# Antibody Fv replacements against gamma-glutamylcyclotransferase

The target is gamma-glutamylcyclotransferase from Gammaproteobacteria.

Target sequence: MRANVMENSYLFVYGTLRPRSGHEMSCWLAEKSHYIGAATLKGQLYQVSYYPALVAGNEWVLGDVYACPSDVWPHLDIFEEAVGLEPEYERHLTPILLATGQWLSAWVYWYQQPTTSLKPVVGGDWLTFVNVT

Starting Fv, with heavy and light chains each numbered sequentially: VH: QVQLVQSGAEVKKPGASVKVSCKASGYTYLLYLINWMRQAPGQGLEWMGWILPIDDPPTYADKFQGRVTFTLDTSISTAYMELSRLRSDDTAVYYCARIPLGRRSPNFRAIWGQGTLVTVSS VL: DVVMTQSPLSLPVTLGQPASISCRSSQSLPPLILYGGLHWYLQKPGQSPQLLIYEVSNRASGVPDRFSGSGSGTDFTLKISRVEAEDVGVYYCMQFLNARYTFGQGTKLEIK

Predicted structure:
Amino acid sequence: MRANVMENSYLFVYGTLRPRSGHEMSCWLAEKSHYIGAATLKGQLYQVSYYPALVAGNEWVLGDVYACPSDVWPHLDIFEEAVGLEPEYERHLTPILLATGQWLSAWVYWYQQPTTSLKPVVGGDWLTFVNVT
Amino acid sequence: QVQLVQSGAEVKKPGASVKVSCKASGYTYLLYLINWMRQAPGQGLEWMGWILPIDDPPTYADKFQGRVTFTLDTSISTAYMELSRLRSDDTAVYYCARIPLGRRSPNFRAIWGQGTLVTVSS
Amino acid sequence: DVVMTQSPLSLPVTLGQPASISCRSSQSLPPLILYGGLHWYLQKPGQSPQLLIYEVSNRASGVPDRFSGSGSGTDFTLKISRVEAEDVGVYYCMQFLNARYTFGQGTKLEIK
Repeated sequence: MRANVMENSYLFVYGTLRPRSGHEMSCWLAEKSHYIGAATLKGQLYQVSYYPALVAGNEWVLGDVYACPSDVWPHLDIFEEAVGLEPEYERHLTPILLATGQWLSAWVYWYQQPTTSLKPVVGGDWLTFVNVT
Repeated sequence: QVQLVQSGAEVKKPGASVKVSCKASGYTYLLYLINWMRQAPGQGLEWMGWILPIDDPPTYADKFQGRVTFTLDTSISTAYMELSRLRSDDTAVYYCARIPLGRRSPNFRAIWGQGTLVTVSS
Repeated sequence: DVVMTQSPLSLPVTLGQPASISCRSSQSLPPLILYGGLHWYLQKPGQSPQLLIYEVSNRASGVPDRFSGSGSGTDFTLKISRVEAEDVGVYYCMQFLNARYTFGQGTKLEIK
């Protein structure tokens, strides 16, 4: 039996792909996928420039979850710079906490470069951070 | 360096259709957005919509919904815009613009084609 | 859709003098959400539009420092500190909130 014949895979988004961000890929994702709700995960956000980096950490990071059909992933990997020999991002299944209190595993794009020179995103909410600053 | 080359000028009668091509030369990346705009003589720019190589259907501006169709042939790096039921006020220069999409790529930086004049007259 | 309103629509300027172009949006434009909010294009005579200013205030590559942009919310301004002959053309503000692009009407800058 194929593992996901009766299931979608989940995606947690914390930056450009979040709903209402206005980016064309965010619109595409919303059309292709089913929005589940707001969620958080344990990590640490940094500002790279006009886009964020997520690395391991103990802070709450705010985002949104989609249930995605299997055909989105090759395109998401290209968009998220997660292809090639030494990709800038890698996606990994990660425990996330829905705003409803339910835990689930979702795919998350994790930054693979050093963050020592990057500005932390205080509060763990990228959209709030870019609108306040 | 990517360059967009559009098809040549066209003269059409009212009620006809026109199909404008926009071919990318140089690098061909799989993930990019094609915007279509037009500019009537002596007028400003008007957005018509966009298409992604990975998405079907395209997004159309409300004004053009139902009359315009965007398609892509990724095997030859060529985008197409077809406008049907032409009227005299569709006379314009039509532009394609390409935006590479990626987390690092700013989506406001575009490479524009040279424009295609479409004249609609009886 | 977001309506972009430019002022003035015609801008005759003496060489070497400053010029200022206003753009107002019908909705507030976030300054950094989705990689910027308000952009300026210049269409020189007989050419395709080209990016001048991105994300309100950042000059595109090769744009002289006499061009500057500012603004927030619904009100934005493009300034040219000293107009040169090569600055002739039509200036457009542009935005893409919710992935729907709109342009201002254009401001035709000419040397008087």

All structures and binding effects described here come from computation, not experiment.

## Trial 1

Light I33L alters a contact with target Val130, and light N98D a residue that grazes target Gly22. Predicted binding is greatly diminished in this mutant. No reliable pose emerges, so contacts cannot explain the cost of such modest replacements.

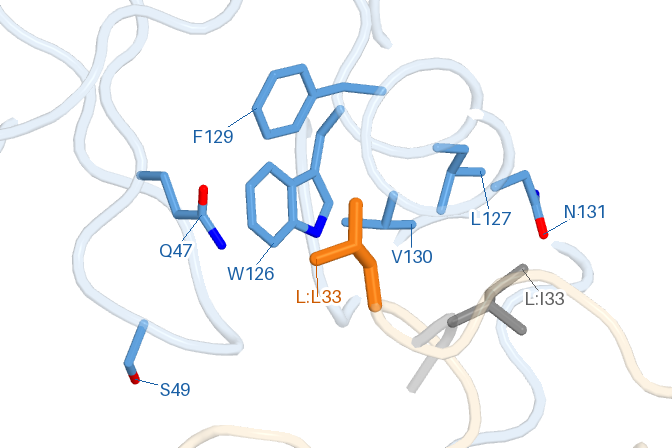
Light I33L overlaid on the incumbent's pose, with the old side chain gray, the new one orange, and target residues, including Trp126 and Val130, blue. Here and below, any dashes link polar atoms that lie close in one sampled model; the text counts only contacts that most of the models share.

## Trial 2

Heavy R104Y replaces an arginine that lies against target Tyr51 and forms a salt bridge with Glu88; light P30N changes a proline with no steady contact. The binder bearing both falls far below the incumbent in predicted binding. Its placement is uncertain, but losing the charge pair is a plausible cause.

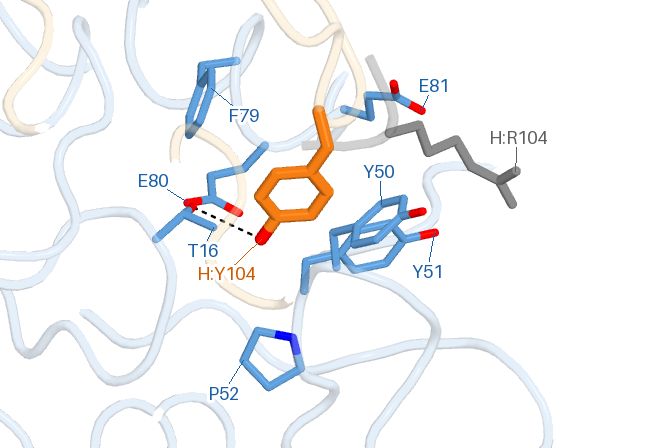
Heavy R104Y near target Tyr50, Tyr51 and Glu81.

## Trial 3

Heavy L31F, W50H and L101V change three packing residues: Leu31 touches target Met25, Ile78 and Phe79, Trp50 touches target Glu24, and Leu101 touches target Met25. Together they decrease the binder's predicted affinity. No dependable structure results. The new shapes may fit poorly around target Met25, though no single replacement can be blamed.

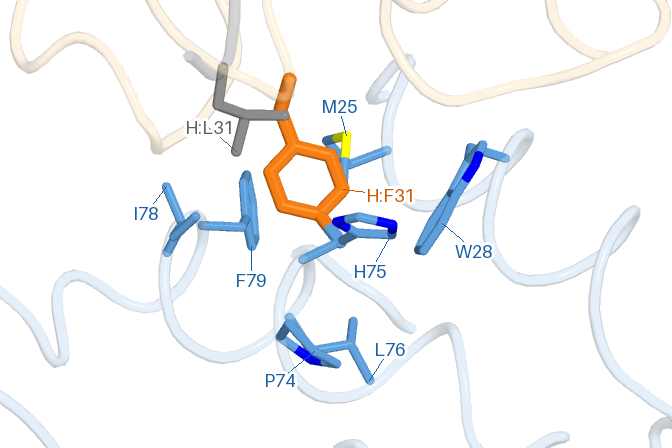
Heavy L31F near target Met25, Ile78 and Phe79.

## Trial 4

Heavy I54T alters a contact with target Met25, Trp28 and His75. Heavy R103W replaces an arginine that pairs with target Glu80, rests against Tyr51 and hydrogen-bonds to Pro52, Phe79 and Tyr89. These replacements leave the modelled hold on the target far looser. The new contacts are unresolved, but tryptophan cannot supply the positive charge, and threonine offers less nonpolar surface.

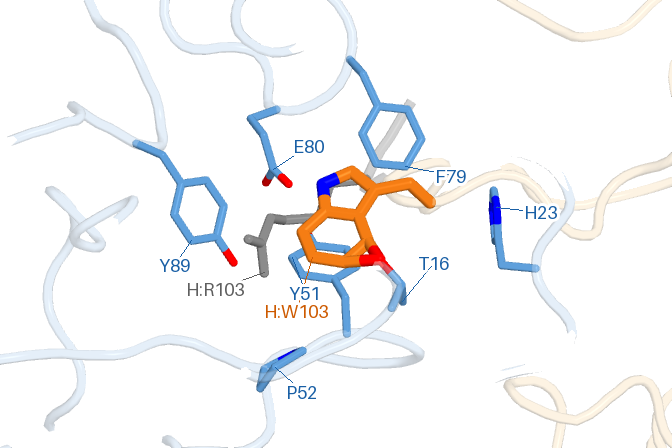
Heavy R103W near target Tyr51, Glu80 and Tyr89.

## Trial 5

Heavy R103M replaces the same arginine, while heavy L33H and N107Y change residues that respectively pack against and hydrogen-bond to target Glu24. The variant is expected to bind much less strongly, and its pose is unclear. Methionine is long but neutral, so losing the salt bridge to target Glu80 may contribute.

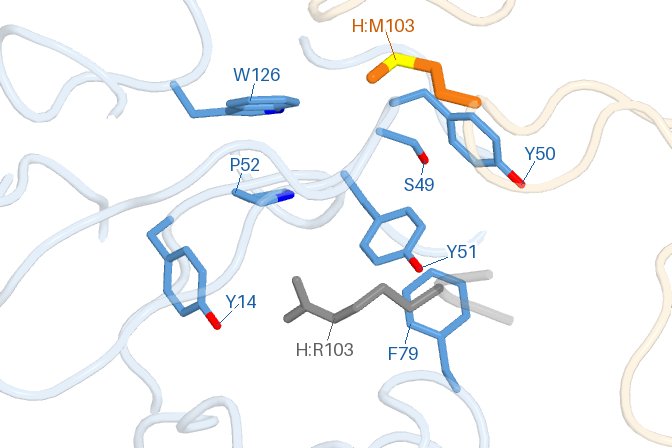
Heavy R103M overlaid on the incumbent's pose, near target Tyr51, Pro52 and Phe79.

## Trial 6

Heavy I54V shortens the side chain against target Met25, Trp28 and His75; heavy D55S removes an acid that brushes target Trp28 and Lys32. The mutant's computed binding is sharply diminished. Without a trustworthy pose, reduced packing and lost attraction to the lysine remain conjectures.

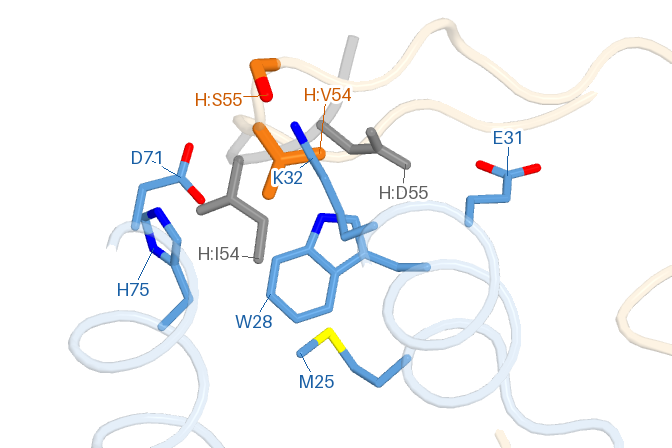
Heavy I54V and D55S overlaid on the incumbent's pose, near target Trp28, Lys32 and His75.

## Trial 7

Heavy R104L removes the charge paired with target Glu88, and light Y101H replaces a hydrogen-bond partner of target Glu24. The binder bearing them is predicted to underperform the incumbent by a wide margin. It cannot be placed reliably, but both replacements may deprive target acids of their partners.

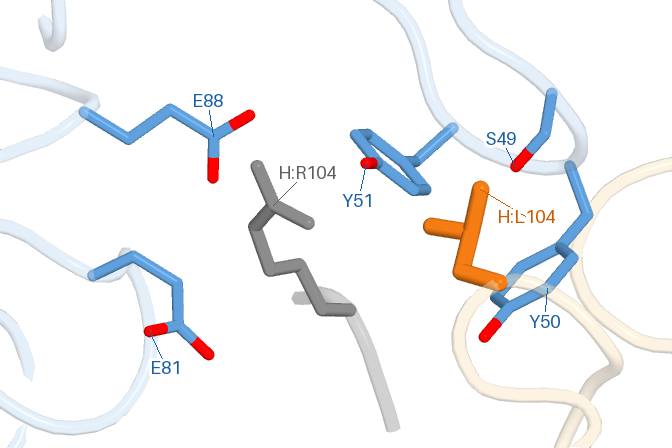
Heavy R104L overlaid on the incumbent's pose, near target Tyr51 and Glu88.

## Trial 8

Heavy I54H puts a polar ring where isoleucine meets target Met25, Trp28 and His75; heavy N107E replaces an amide hydrogen-bonded to target Glu24. The pair greatly decreases the binder's modelled affinity. The geometry is unsettled, although repulsion between the glutamates and poorer packing at heavy 54 are both plausible.

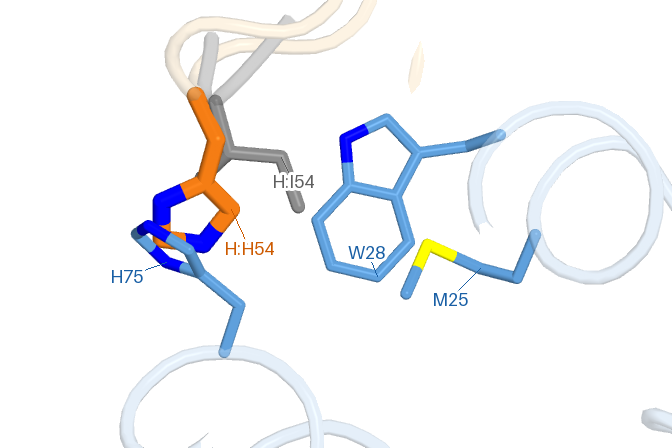
Heavy I54H overlaid on the incumbent's pose, near target Met25, Trp28 and His75.

## Trial 9

Heavy R104K changes the partner of target Glu88, light Y35G removes a ring touching target His23, and light F96R replaces a residue without steady contact. The three leave the predicted hold tighter, and this variant succeeds the starting design as the incumbent.

Heavy Lys104 keeps the salt bridge and lies against target Tyr51 and Glu81, though its backbone hydrogen bond to Tyr50 is gone. Light Gly35 makes no lasting contact. Light Arg96 forms a salt bridge with target Glu24, which loses its hydrogen bond to heavy Asn107, and light Asn98 gains a backbone hydrogen bond with target Gly22. The added charge pair may outweigh the losses, but its effect is not isolated.

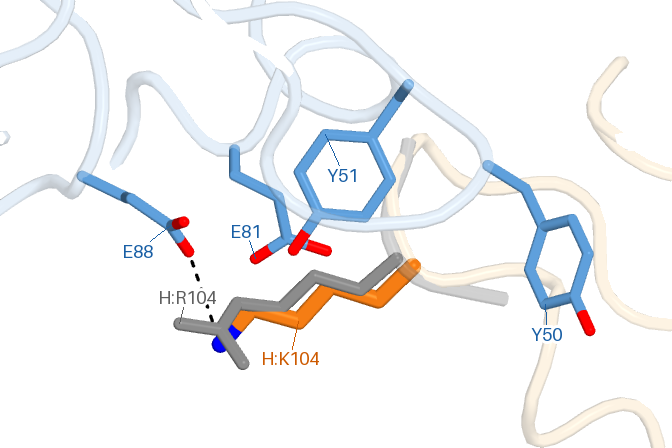
Heavy R104K near target Tyr51, Glu81 and Glu88.

## Trial 10

Heavy K104Y replaces the lysine paired with target Glu88, and light P30N a proline that now touches target Val132. The variant is predicted to bind far less strongly. No clear pose forms. As in trials 2 and 7, a neutral residue at heavy 104 accompanies a large loss, suggesting that the charge matters.

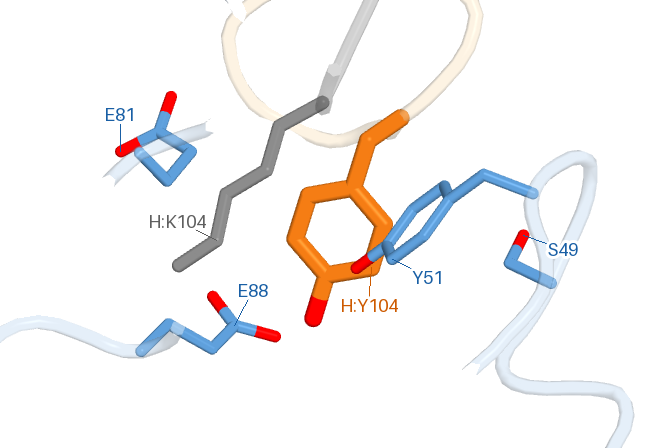
Heavy K104Y overlaid on the incumbent's pose, near target Tyr51, Glu81 and Glu88.

## Trial 11

Heavy L33H changes a contact with target Glu24, while light I33W enlarges the residue against target Val130 and Val132. Modelled binding is greatly diminished in this mutant. Its contacts cannot be assigned; rings may fit poorly where these aliphatic side chains sit.

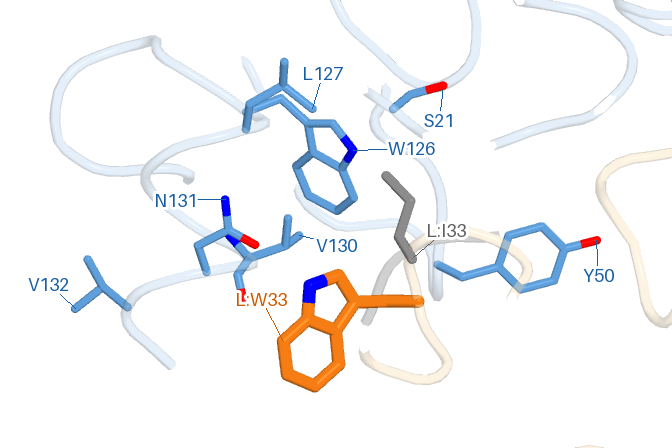
Light I33W near target Trp126, Val130 and Val132.

## Trial 12

Heavy F108E changes a residue with no steady target contact. Light A99L and Y101I alter two neighbours of target Glu24: the tyrosine hydrogen-bonds to it, and the alanine's backbone to target Gly22. The binder bearing all three falls far short of the incumbent in computed binding. With no reliable structure, crowding, a lost hydroxyl and a disturbed CDR-H3 all remain possible causes.

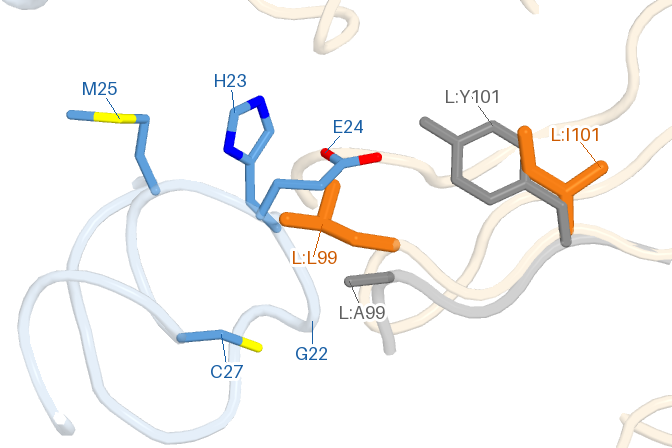
Light A99L and Y101I overlaid on the incumbent's pose, near target Gly22, His23 and Glu24.

## Trial 13

Heavy R103K changes the partner of target Glu80, and light P30N replaces the proline against target Val132. Together they increase the binder's predicted affinity, and both enter the incumbent.

Heavy Lys103 keeps the salt bridge and the backbone hydrogen bond to target Phe79. It gives up hydrogen bonds to target Pro52 and Tyr89 but adds packing against Phe79 and Glu81. Light Asn30 hydrogen-bonds to the backbone of target Val130. Either replacement could drive the gain. Since P30N is tolerated here, tyrosine at heavy 104 looks the likelier problem in trials 2 and 10.

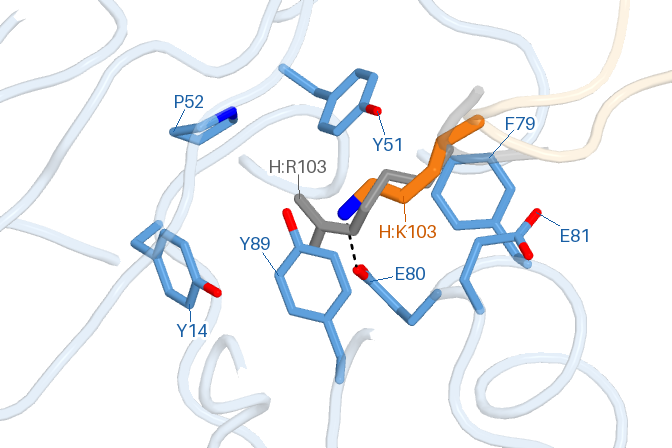
Heavy R103K near target Tyr51, Phe79, Glu80 and Tyr89.

## Trial 14

Heavy K104R restores arginine opposite target Glu88, and light I33L reshapes the side chain against target Val130 and Val132. The pair leaves the computed hold looser than the incumbent's. Heavy Arg104 keeps the lysine's contacts, while light Leu33 touches only Val130. Altered branching may reduce packing, though the arginine could also contribute.

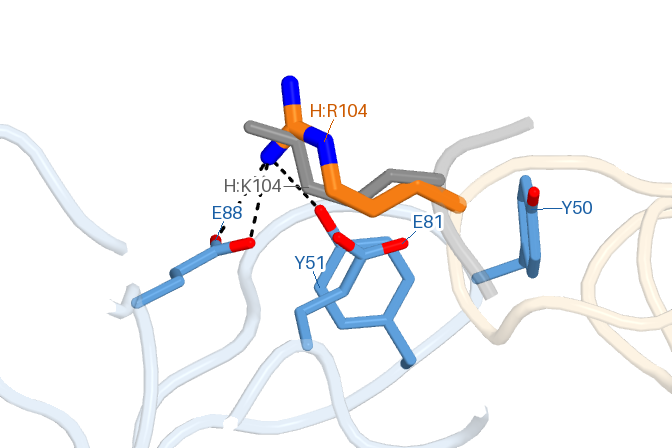
Heavy K104R near target Tyr51, Glu81 and Glu88.

## Trial 15

Heavy P57L replaces a CDR-H2 proline that grazes target Glu31, and heavy R109F an arginine without steady contact. The variant is expected to bind more strongly and becomes the incumbent.

Heavy Leu57 rests against target Trp28, while heavy Phe109 still makes no lasting contact. Heavy Asp55 gains a hydrogen bond to target Trp28 and a salt bridge with Lys32. Heavy Asp56 no longer touches that tryptophan or sits close to target Glu31. The loop may benefit from nonpolar packing and reduced repulsion, although an indirect effect of R109F remains possible.

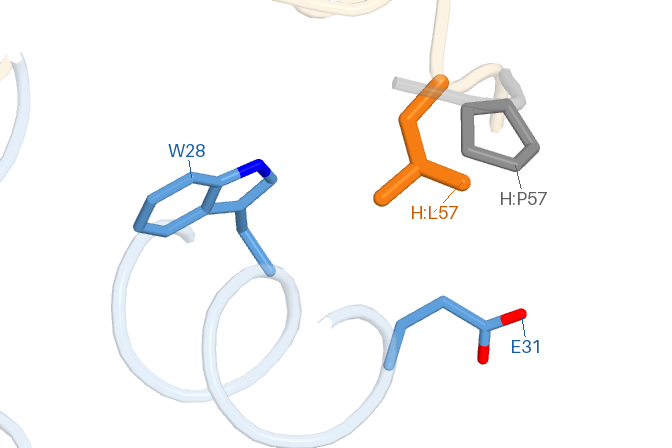
Heavy P57L near target Trp28 and Glu31.

## Trial 16

Heavy P106R replaces a proline now lacking steady contact, light I33L alters the contact with target Val130, and light N98D changes a residue whose backbone bonds to target Gly22. The binder bearing them is predicted to underperform the incumbent.

Heavy Arg106 reaches target Tyr50 and light Leu33 retains Val130, but light Asp98 loses the backbone bond. Heavy Lys104 gains a backbone hydrogen bond to target Tyr50 while losing packing against Glu88. Light Leu32 and Glu55 lose contact with target Val130 and Tyr50, respectively. These scattered losses probably outweigh the gains.

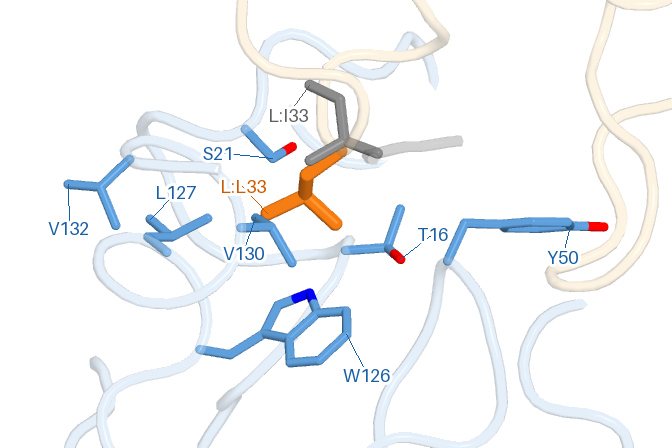
Light I33L near target Trp126, Val130 and Val132.

## Final design

The best design comes from trial 15. It carries heavy P57L, R103K, R104K and R109F with light P30N, Y35G and F96R. Its predicted binding is far better than the starting design's, and its interface is modelled with moderate confidence.

Final sequence: VH: QVQLVQSGAEVKKPGASVKVSCKASGYTYLLYLINWMRQAPGQGLEWMGWILPIDDLPTYADKFQGRVTFTLDTSISTAYMELSRLRSDDTAVYYCARIPLGKKSPNFFAIWGQGTLVTVSS VL: DVVMTQSPLSLPVTLGQPASISCRSSQSLNPLILGGGLHWYLQKPGQSPQLLIYEVSNRASGVPDRFSGSGSGTDFTLKISRVEAEDVGVYYCMQRLNARYTFGQGTKLEIK

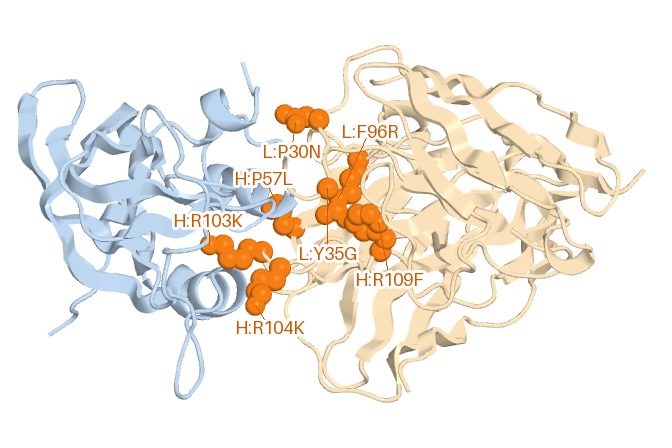
The final complex, with the target pale blue, the binder pale orange and side chains that differ from the start as orange spheres.

## What this target wants

The predictions favor positive side chains facing the target's acids: lysines at heavy 103 and 104 for Glu80 and Glu88, and arginine at light 96 for Glu24. Nearby, light Tyr101 hydrogen-bonds to target Glu24, while light Asn98 and the small Ala99 hold target Gly22 through their backbones.

They also favor aliphatic packing: heavy Leu31 and Leu101 against target Met25, heavy Leu52, Ile54 and Leu57 around target Trp28, and light Ile33 against target Val130. Heavy Asp55 supplies an acid for target Lys32.

The predictions argue against neutral residues at heavy 103 or 104, histidine at heavy 33, aspartate at light 98, and the replacements tried at heavy Ile54, light Ile33 and light Tyr101. Every trial combines replacements, so these preferences for individual positions remain inferences.